The target is the acyl carrier protein from Streptomyces.

Target sequence: MSDTTRSADLRDVMGQVLGVDASELADDFGPNQVATWTSLKHLELVVSLEEVYGVSLTQQDVRAMRSVAAVREILAGHGVTA

Starting nanobody, numbered sequentially along the chain: QVQLVESGGGLVQAGGSLRLSCVVSGSNIINQTMGWYRQAPGKQRELVAAIDGDGNTNYVDSVKGRFTISKDNAKKTVYLQMNSLKPEDTADYFCNLSFRRIINLDVWGQGTQVTVSS

Computed backbone of the complex, before any changes:
Amino acid sequence: MSDTTRSADLRDVMGQVLGVDASELADDFGPNQVATWTSLKHLELVVSLEEVYGVSLTQQDVRAMRSVAAVREILAGHGVTA
Amino acid sequence: QVQLVESGGGLVQAGGSLRLSCVVSGSNIINQTMGWYRQAPGKQRELVAAIDGDGNTNYVDSVKGRFTISKDNAKKTVYLQMNSLKPEDTADYFCNLSFRRIINLDVWGQGTQVTVSS
Repeated sequence: MSDTTRSADLRDVMGQVLGVDASELADDFGPNQVATWTSLKHLELVVSLEEVYGVSLTQQDVRAMRSVAAVREILAGHGVTA
Repeated sequence: QVQLVESGGGLVQAGGSLRLSCVVSGSNIINQTMGWYRQAPGKQRELVAAIDGDGNTNYVDSVKGRFTISKDNAKKTVYLQMNSLKPEDTADYFCNLSFRRIINLDVWGQGTQVTVSS
């Protein structure tokens, strides 16, 4: 079994959900840059972030998730440094 | 970032006890599955004990009745109480965090060595 993951950051989480390599997730990366960030994937991302970081995202948070930077700020508002 | 740090390993005589700790940063552990694995020299890493988000526990047969996994959600810490230690328990012990919805994103600690002498 590989033990290569000693830490996980936000781009690792988002990349797994969106099917995009974490190295492609610049801070301004958003739904307009990739076809795989569909409405269904957006909801999958919400649930995954809630699981990983132990937060409850509001409808306003979900609507504001329009970039990696926005997700990072939303999580910071919930006390999570990602 | 999510990270795990183990502690509590050491040298102990057969029949003795040790308590391992695994502190998680960057995530809570309330709804996560946490596990302890061990790896002896020349052997594959094996599951020792696991605890899920509901507190259900599972153990490999060789440690049942001797080891107890537990967690403290407020301290973000998972423990392995190891009693009645035997030389065959000698190994590196690793903490693991599994995400239910992200199956390729397990996080591992660096390991802590347990050595049981006769």

All structures and binding outcomes here are computed predictions, not measurements.

## Mutant 1

Swapping F to W at position 99 and L to W at position 105, both in the binder's CDR3, ranked worse than the starting design. F99 had rested on target V52, and L105 on target A8, D12 and V13. The mutant could not be placed reliably, so its contacts were unknown. One or both tryptophans may have been too bulky for this helical surface.

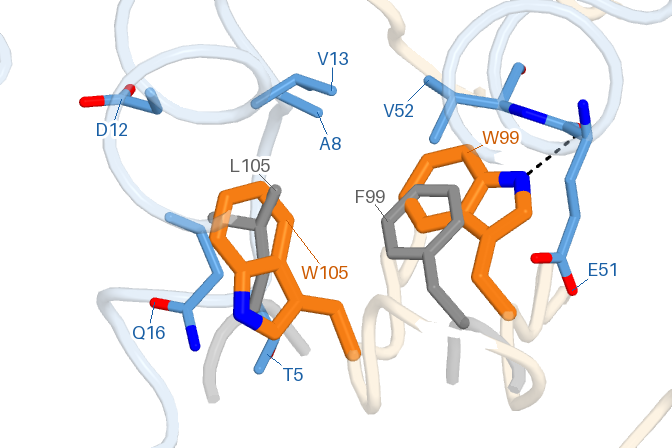
The swaps to W99 and W105 near target A8, V13 and V52, with old side chains gray, new ones orange and target residues blue. The close-ups each come from a single predicted structure, whose polar contacts are dashed; the discussion ignores those that don't recur across predictions.

## Mutant 2

With L to Y at position 105 and V to I at position 107, the binder ranked worse. These CDR3 residues had covered neighboring sites, L105 on target A8, D12 and V13, and V107 on target S7. No dependable pose emerged. Tyrosine was the greater change in shape and polarity, though either swap could have been responsible.

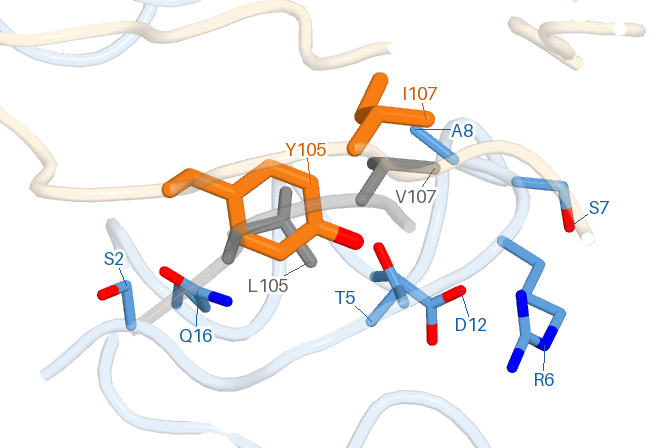
The swaps to Y105 and I107 beside target S7, A8 and D12.

## Mutant 3

The CDR3 swaps R to T at position 101 and N to P at position 104 ranked worse. Binder R101 had lain along target V47 and E51, while N104 only grazed target Q16. The new placement was uncertain. Threonine lacks arginine's reach and charge, and proline restricts the backbone, so either might have unsettled the loop.

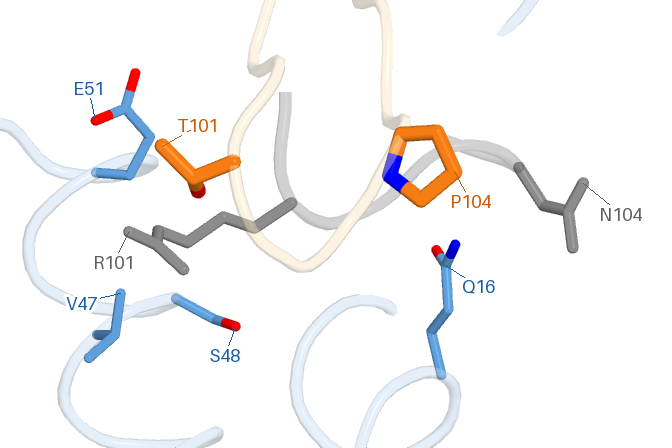
The swaps to T101 and P104 near target Q16, V47 and E51.

## Mutant 4

In CDR1, S to G at position 27 with N to Y at position 31 ranked better and became the running best. Binder S27 had hydrogen-bonded to the backbone of target V52, whereas G27 only brushed V52 and Y53, but binder N28 now bonded to that backbone instead. N31 had made no lasting contact, while Y31 lay against target E51.

In CDR3, F99 gained contact with target A8 and I102 lost target S48. The tyrosine's broad ring and the glycine's flexibility may both have helped CDR1 settle against the end of the helix.

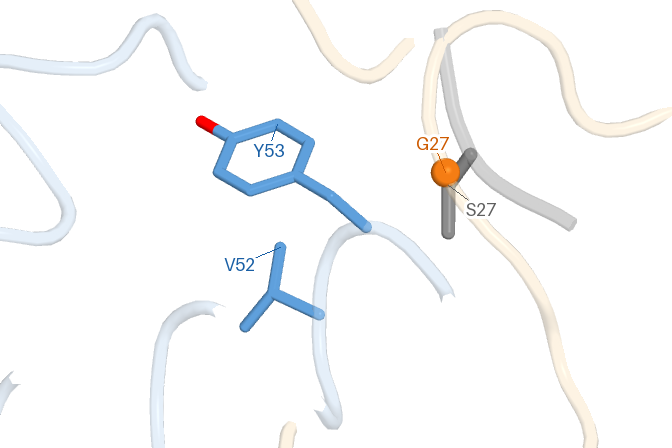
The swap from S to G at position 27 beside target V52 and Y53.

## Mutant 5

Changing R to H at position 101 and N to L at position 104 ranked far worse. In the running best, binder R101 touched target V47 and formed a salt bridge with E51, and N104 skimmed target Q16. The mutant had no trustworthy pose. Histidine, shorter and mostly neutral, was probably a poor substitute beside an acidic residue, although the leucine may have contributed.

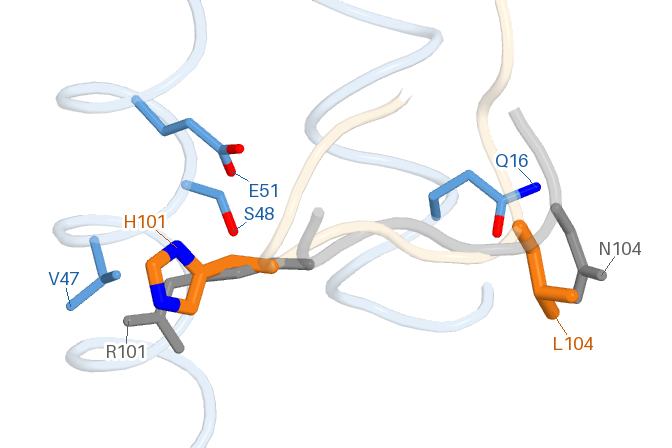
The swaps to H101 and L104 near target Q16, V47 and E51.

## Mutant 6

The pairing of N to F at position 28 with L to R at position 105 ranked far worse. Binder N28 had hydrogen-bonded to the backbone of target E51 and V52, and L105 had covered target A8, D12, V13 and Q16. The complex could not be modelled with confidence. Phenylalanine has no side-chain hydrogen bonds to offer, and arginine would bring charge to a partly nonpolar patch, despite the acidic D12.

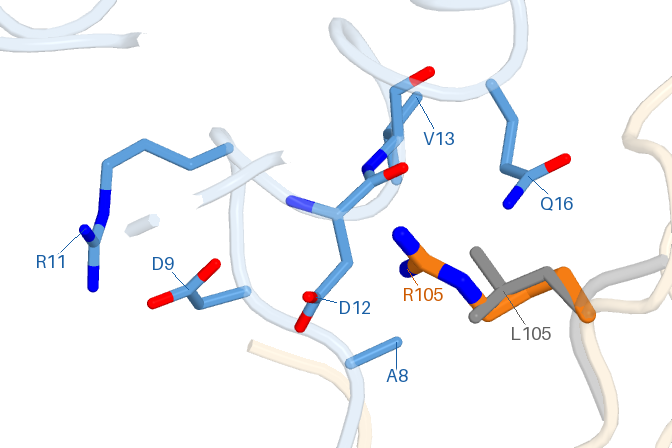
The swap to R105, laid onto the earlier design's pose, near target A8, D12, V13 and Q16.

## Mutant 7

A mutant carrying I to L at position 102 and N to G at position 104 ranked far worse. Binder I102 had sat on target V13, Q16 and V17, with N104 at the edge of Q16. No reliable placement was found. Leucine is about as hydrophobic as isoleucine, so its different branching, or a loop loosened by glycine, may have mattered.

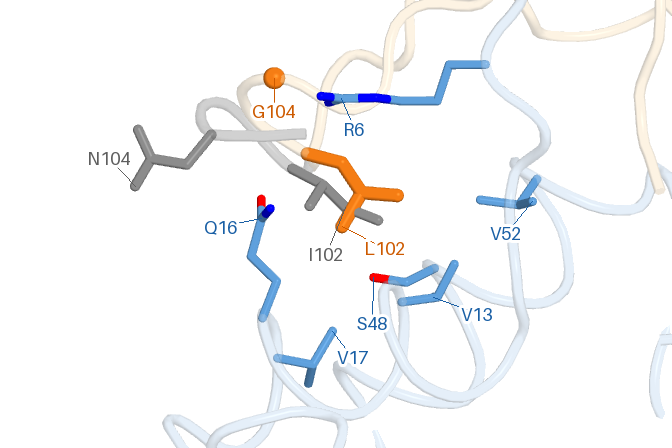
The swaps to L102 and G104 near target V13, Q16 and V17.

## Mutant 8

Combining I to P at position 102 with N to G at position 104 ranked better, and this became the running best. Binder P102 kept isoleucine's contacts with target V13, Q16 and V17, and G104 still only grazed Q16. The backbone of binder I103 gained a hydrogen bond to Q16, R101 reached target S48, and L105 lost target A8.

This mutant differed from the previous one only at position 102, so proline was clearly favored over leucine alongside G104. Its ring probably held the loop in shape while supplying a compact nonpolar surface. Whether the glycine itself helped was unresolved.

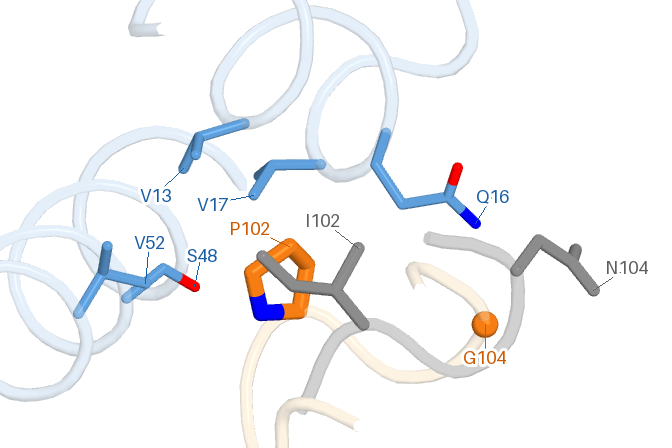
The swaps to P102 and G104 near target V13, Q16 and V17.

## Mutant 9

Introducing G to F at position 26 and R to W at position 101 ranked far worse. Binder G26, in CDR1, had lightly touched target Y53, while R101 spanned target V47, S48 and E51, pairing with the last by charge. The mutant's pose was unreliable. Both swaps introduced large rings, and tryptophan also removed a charge suited to E51.

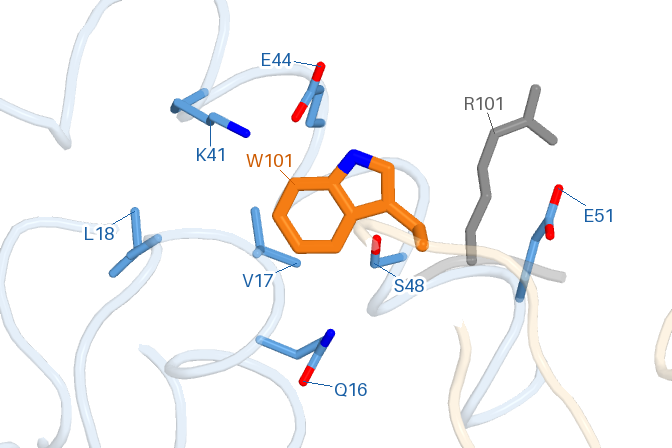
The swap to W101, laid onto the earlier design's pose, near target E44, S48 and E51.

## Mutant 10

The swaps Y to S at position 31 and V to L at position 107 ranked worse. Binder S31 hardly reached target E51, where the tyrosine had rested. L107 touched target T5, S7 and A8 in place of valine's R6 and S7, and binder L105 lost target D12. Either the missing ring or the rearrangement around leucine could explain the decline.

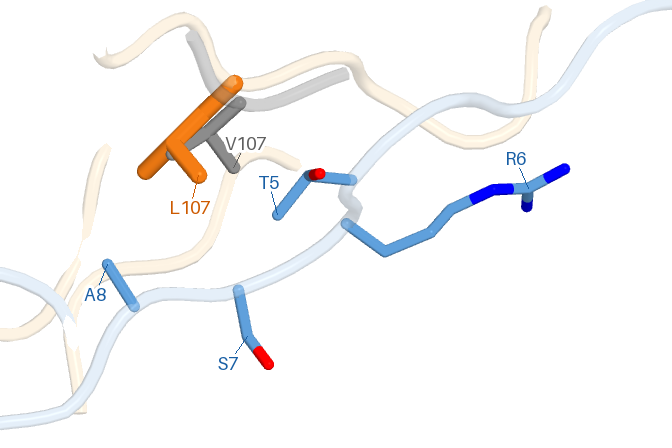
The swap to L107 beside target T5, R6, S7 and A8.

## Mutant 11

With Y to L at position 31 and P to V at position 102, the design ranked far worse. Binder Y31 had leaned on target E51, and P102 on target V13, Q16 and V17. No convincing pose remained. Both replacements were hydrophobic, which suggested that the tyrosine's flat ring, the proline's constraint, or both mattered beyond simple nonpolar contact.

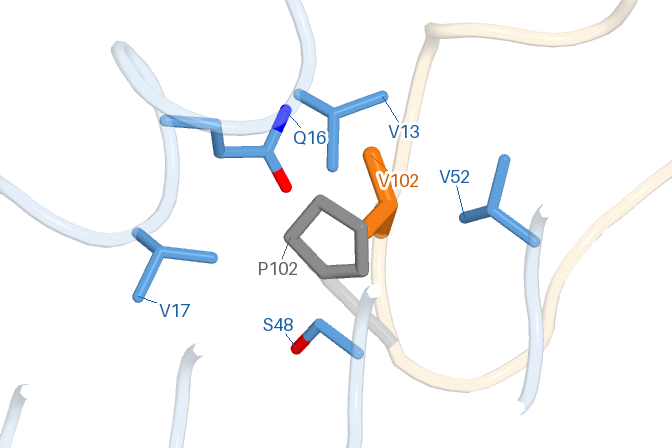
The swap to V102 near target V13, Q16 and V17.

## Mutant 12

Two CDR3 swaps, R to K at position 101 and D to E at position 106, ranked about the same, and the running best was kept. Binder K101 retained the contacts with target V47, S48 and E51, though not the salt bridge. E106, like the aspartate, only brushed target T5. A long, positive side chain therefore seemed sufficient at 101, even without that particular bridge.

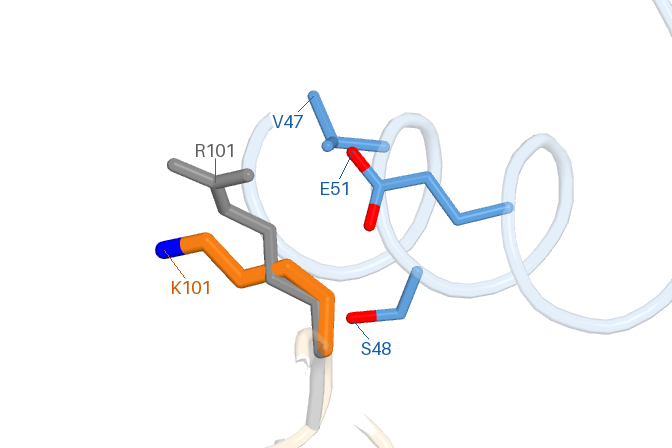
The swap to K101 beside target V47, S48 and E51.

## Mutant 13

Swapping Y to G at position 31 and G to N at position 104 ranked far worse. Binder G31 lost tyrosine's contact with target E51, and the pose shifted. N104, where glycine had merely skimmed target Q16, bonded to it through the backbone. Binder Q1 gained a backbone bond with target T81, while P102 reached target V47 and I103 reached V13.

However, binder N28 lost its bond to target V52, R100 its salt bridge with E51, and R101 its contact with V47. The new contacts apparently could not offset these losses. Since N104 had been present in an earlier running best, removing the tyrosine was a plausible cause, though not an isolated one.

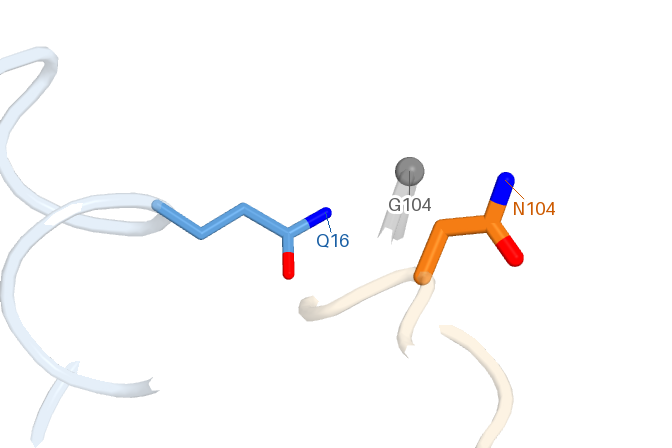
The swap to N104 beside target Q16.

## Mutant 14

The combination of F to D at position 99 and P to F at position 102 ranked far worse. The binder adopted a different pose: position 99 moved from target V52 to L43, and position 102 left target V13, Q16 and V17 for H42, L43, V46 and V62. A charge facing V52, or a large ring in proline's place, probably made the original site unfavorable.

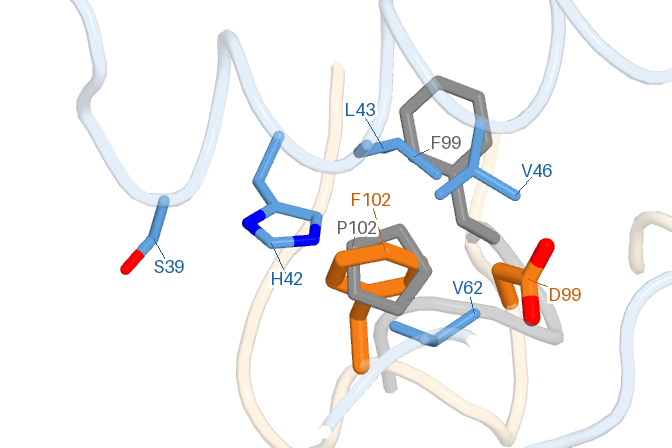
The swaps to D99 and F102, with the old binder laid onto the new pose, near target H42, L43, V46 and V62.

## Mutant 15

Exchanging F to V at position 99 and L to F at position 105 ranked far worse. Binder F99 had met target V52, and L105 had met target D12, V13 and Q16. The mutant could not be positioned with any certainty. Valine may have left a gap, while phenylalanine may have crowded the helix, as suspected for the other rings at 105.

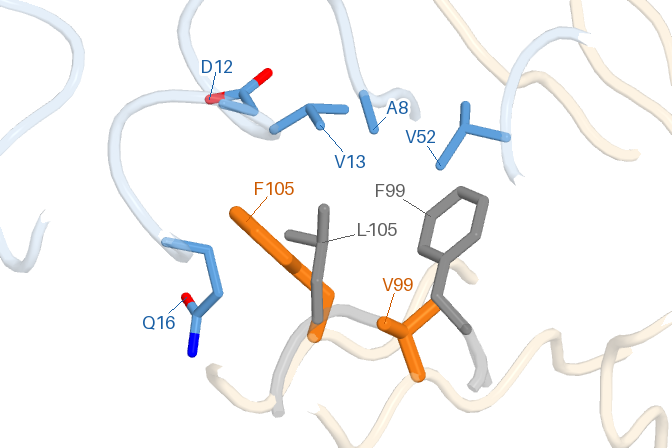
The swaps to V99 and F105, laid onto the earlier design's pose, near target D12, V13, Q16 and V52.

## Mutant 16

The swaps G to D at position 27 and R to N at position 100 ranked far worse. Binder G27 had just touched target V52, and R100, in CDR3, had formed a salt bridge with target E51. No credible pose resulted. Together the swaps removed a positive charge and added a negative one, which probably suited the surroundings of E51 poorly.

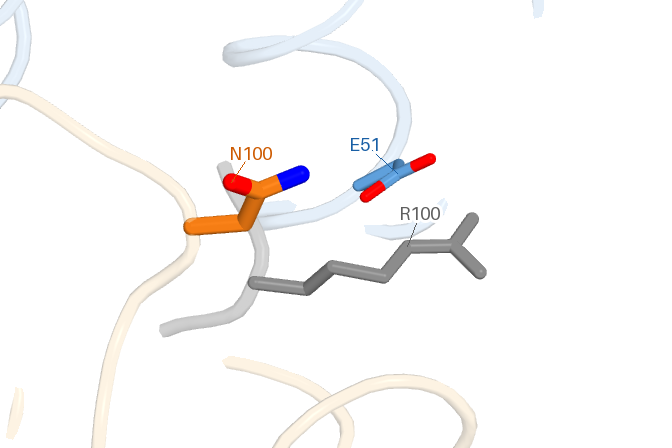
The swap to N100, laid onto the earlier design's pose, beside target E51.

## Mutant 17

Changing N to D at position 28 and D to E at position 54 ranked better, giving a new running best. Binder D28 kept the backbone-to-backbone hydrogen bond with target V52 and gained contact with target G54, but lost asparagine's other bonds to the E51 and V52 backbone. Binder position 54, in CDR2, had no lasting target contact before or after. These contacts did not clearly explain the gain.

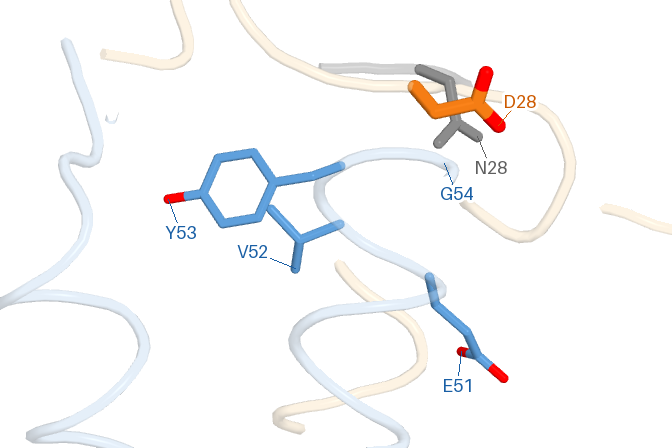
The swap to D28 beside target E51, V52, Y53 and G54.

## Mutant 18

A mutant with G to Y at position 26 and R to W at position 101 ranked far worse. Binder G26 had grazed target Y53, and R101 had stretched across target V47, S48 and E51. The new pose was too uncertain to interpret. As in mutant 9, rings entered both positions together, so the blame could not be divided.

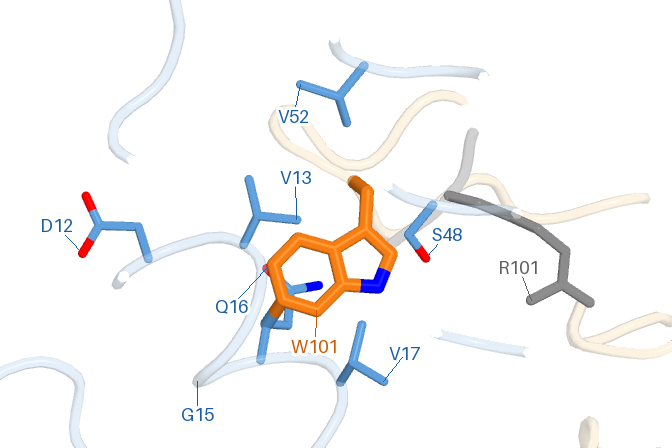
The swap to W101 near target Q16, V17 and S48.

## The overall best

Mutant 17 was the overall best, carrying G27, D28, Y31, E54, P102 and G104. It ranked far better than the starting design, with moderate confidence in its predicted interface.

Final sequence: QVQLVESGGGLVQAGGSLRLSCVVSGGDIIYQTMGWYRQAPGKQRELVAAIDGEGNTNYVDSVKGRFTISKDNAKKTVYLQMNSLKPEDTADYFCNLSFRRPIGLDVWGQGTQVTVSS

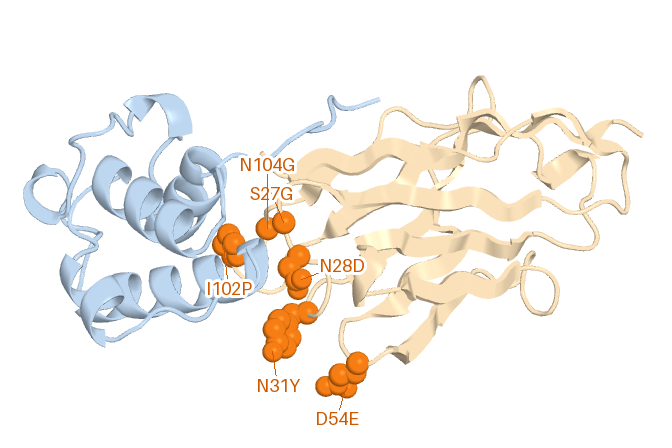
The final complex, with the target pale blue, the binder pale orange and side chains that differ from the start as orange spheres.

## What the target wants

The predictions favored compact nonpolar side chains on the target helix bearing V13, Q16 and V17: proline at binder position 102, accompanied by G104, and leucine at 105. Around target V47 to V52, they favored phenylalanine at 99, tyrosine at 31, arginine at 100, and a long, positive arginine or lysine at 101.

Backbone hydrogen bonds completed the modelled interface, joining binder V2 to target A8, D28 to V52, Q32 to E51, I103 to Q16 and W108 to T5. Binder Q1, Q3 and V107 lay against the target's N-terminal loop around S7.

The predictions disfavored mutants with aromatic rings at 26, 28, 101, 102 or 105, arginine at 105, replacements of F99 or Y31, or loss of positive charge at 100 or 101. Because the swaps came in pairs, these are patterns to avoid rather than verdicts on single residues.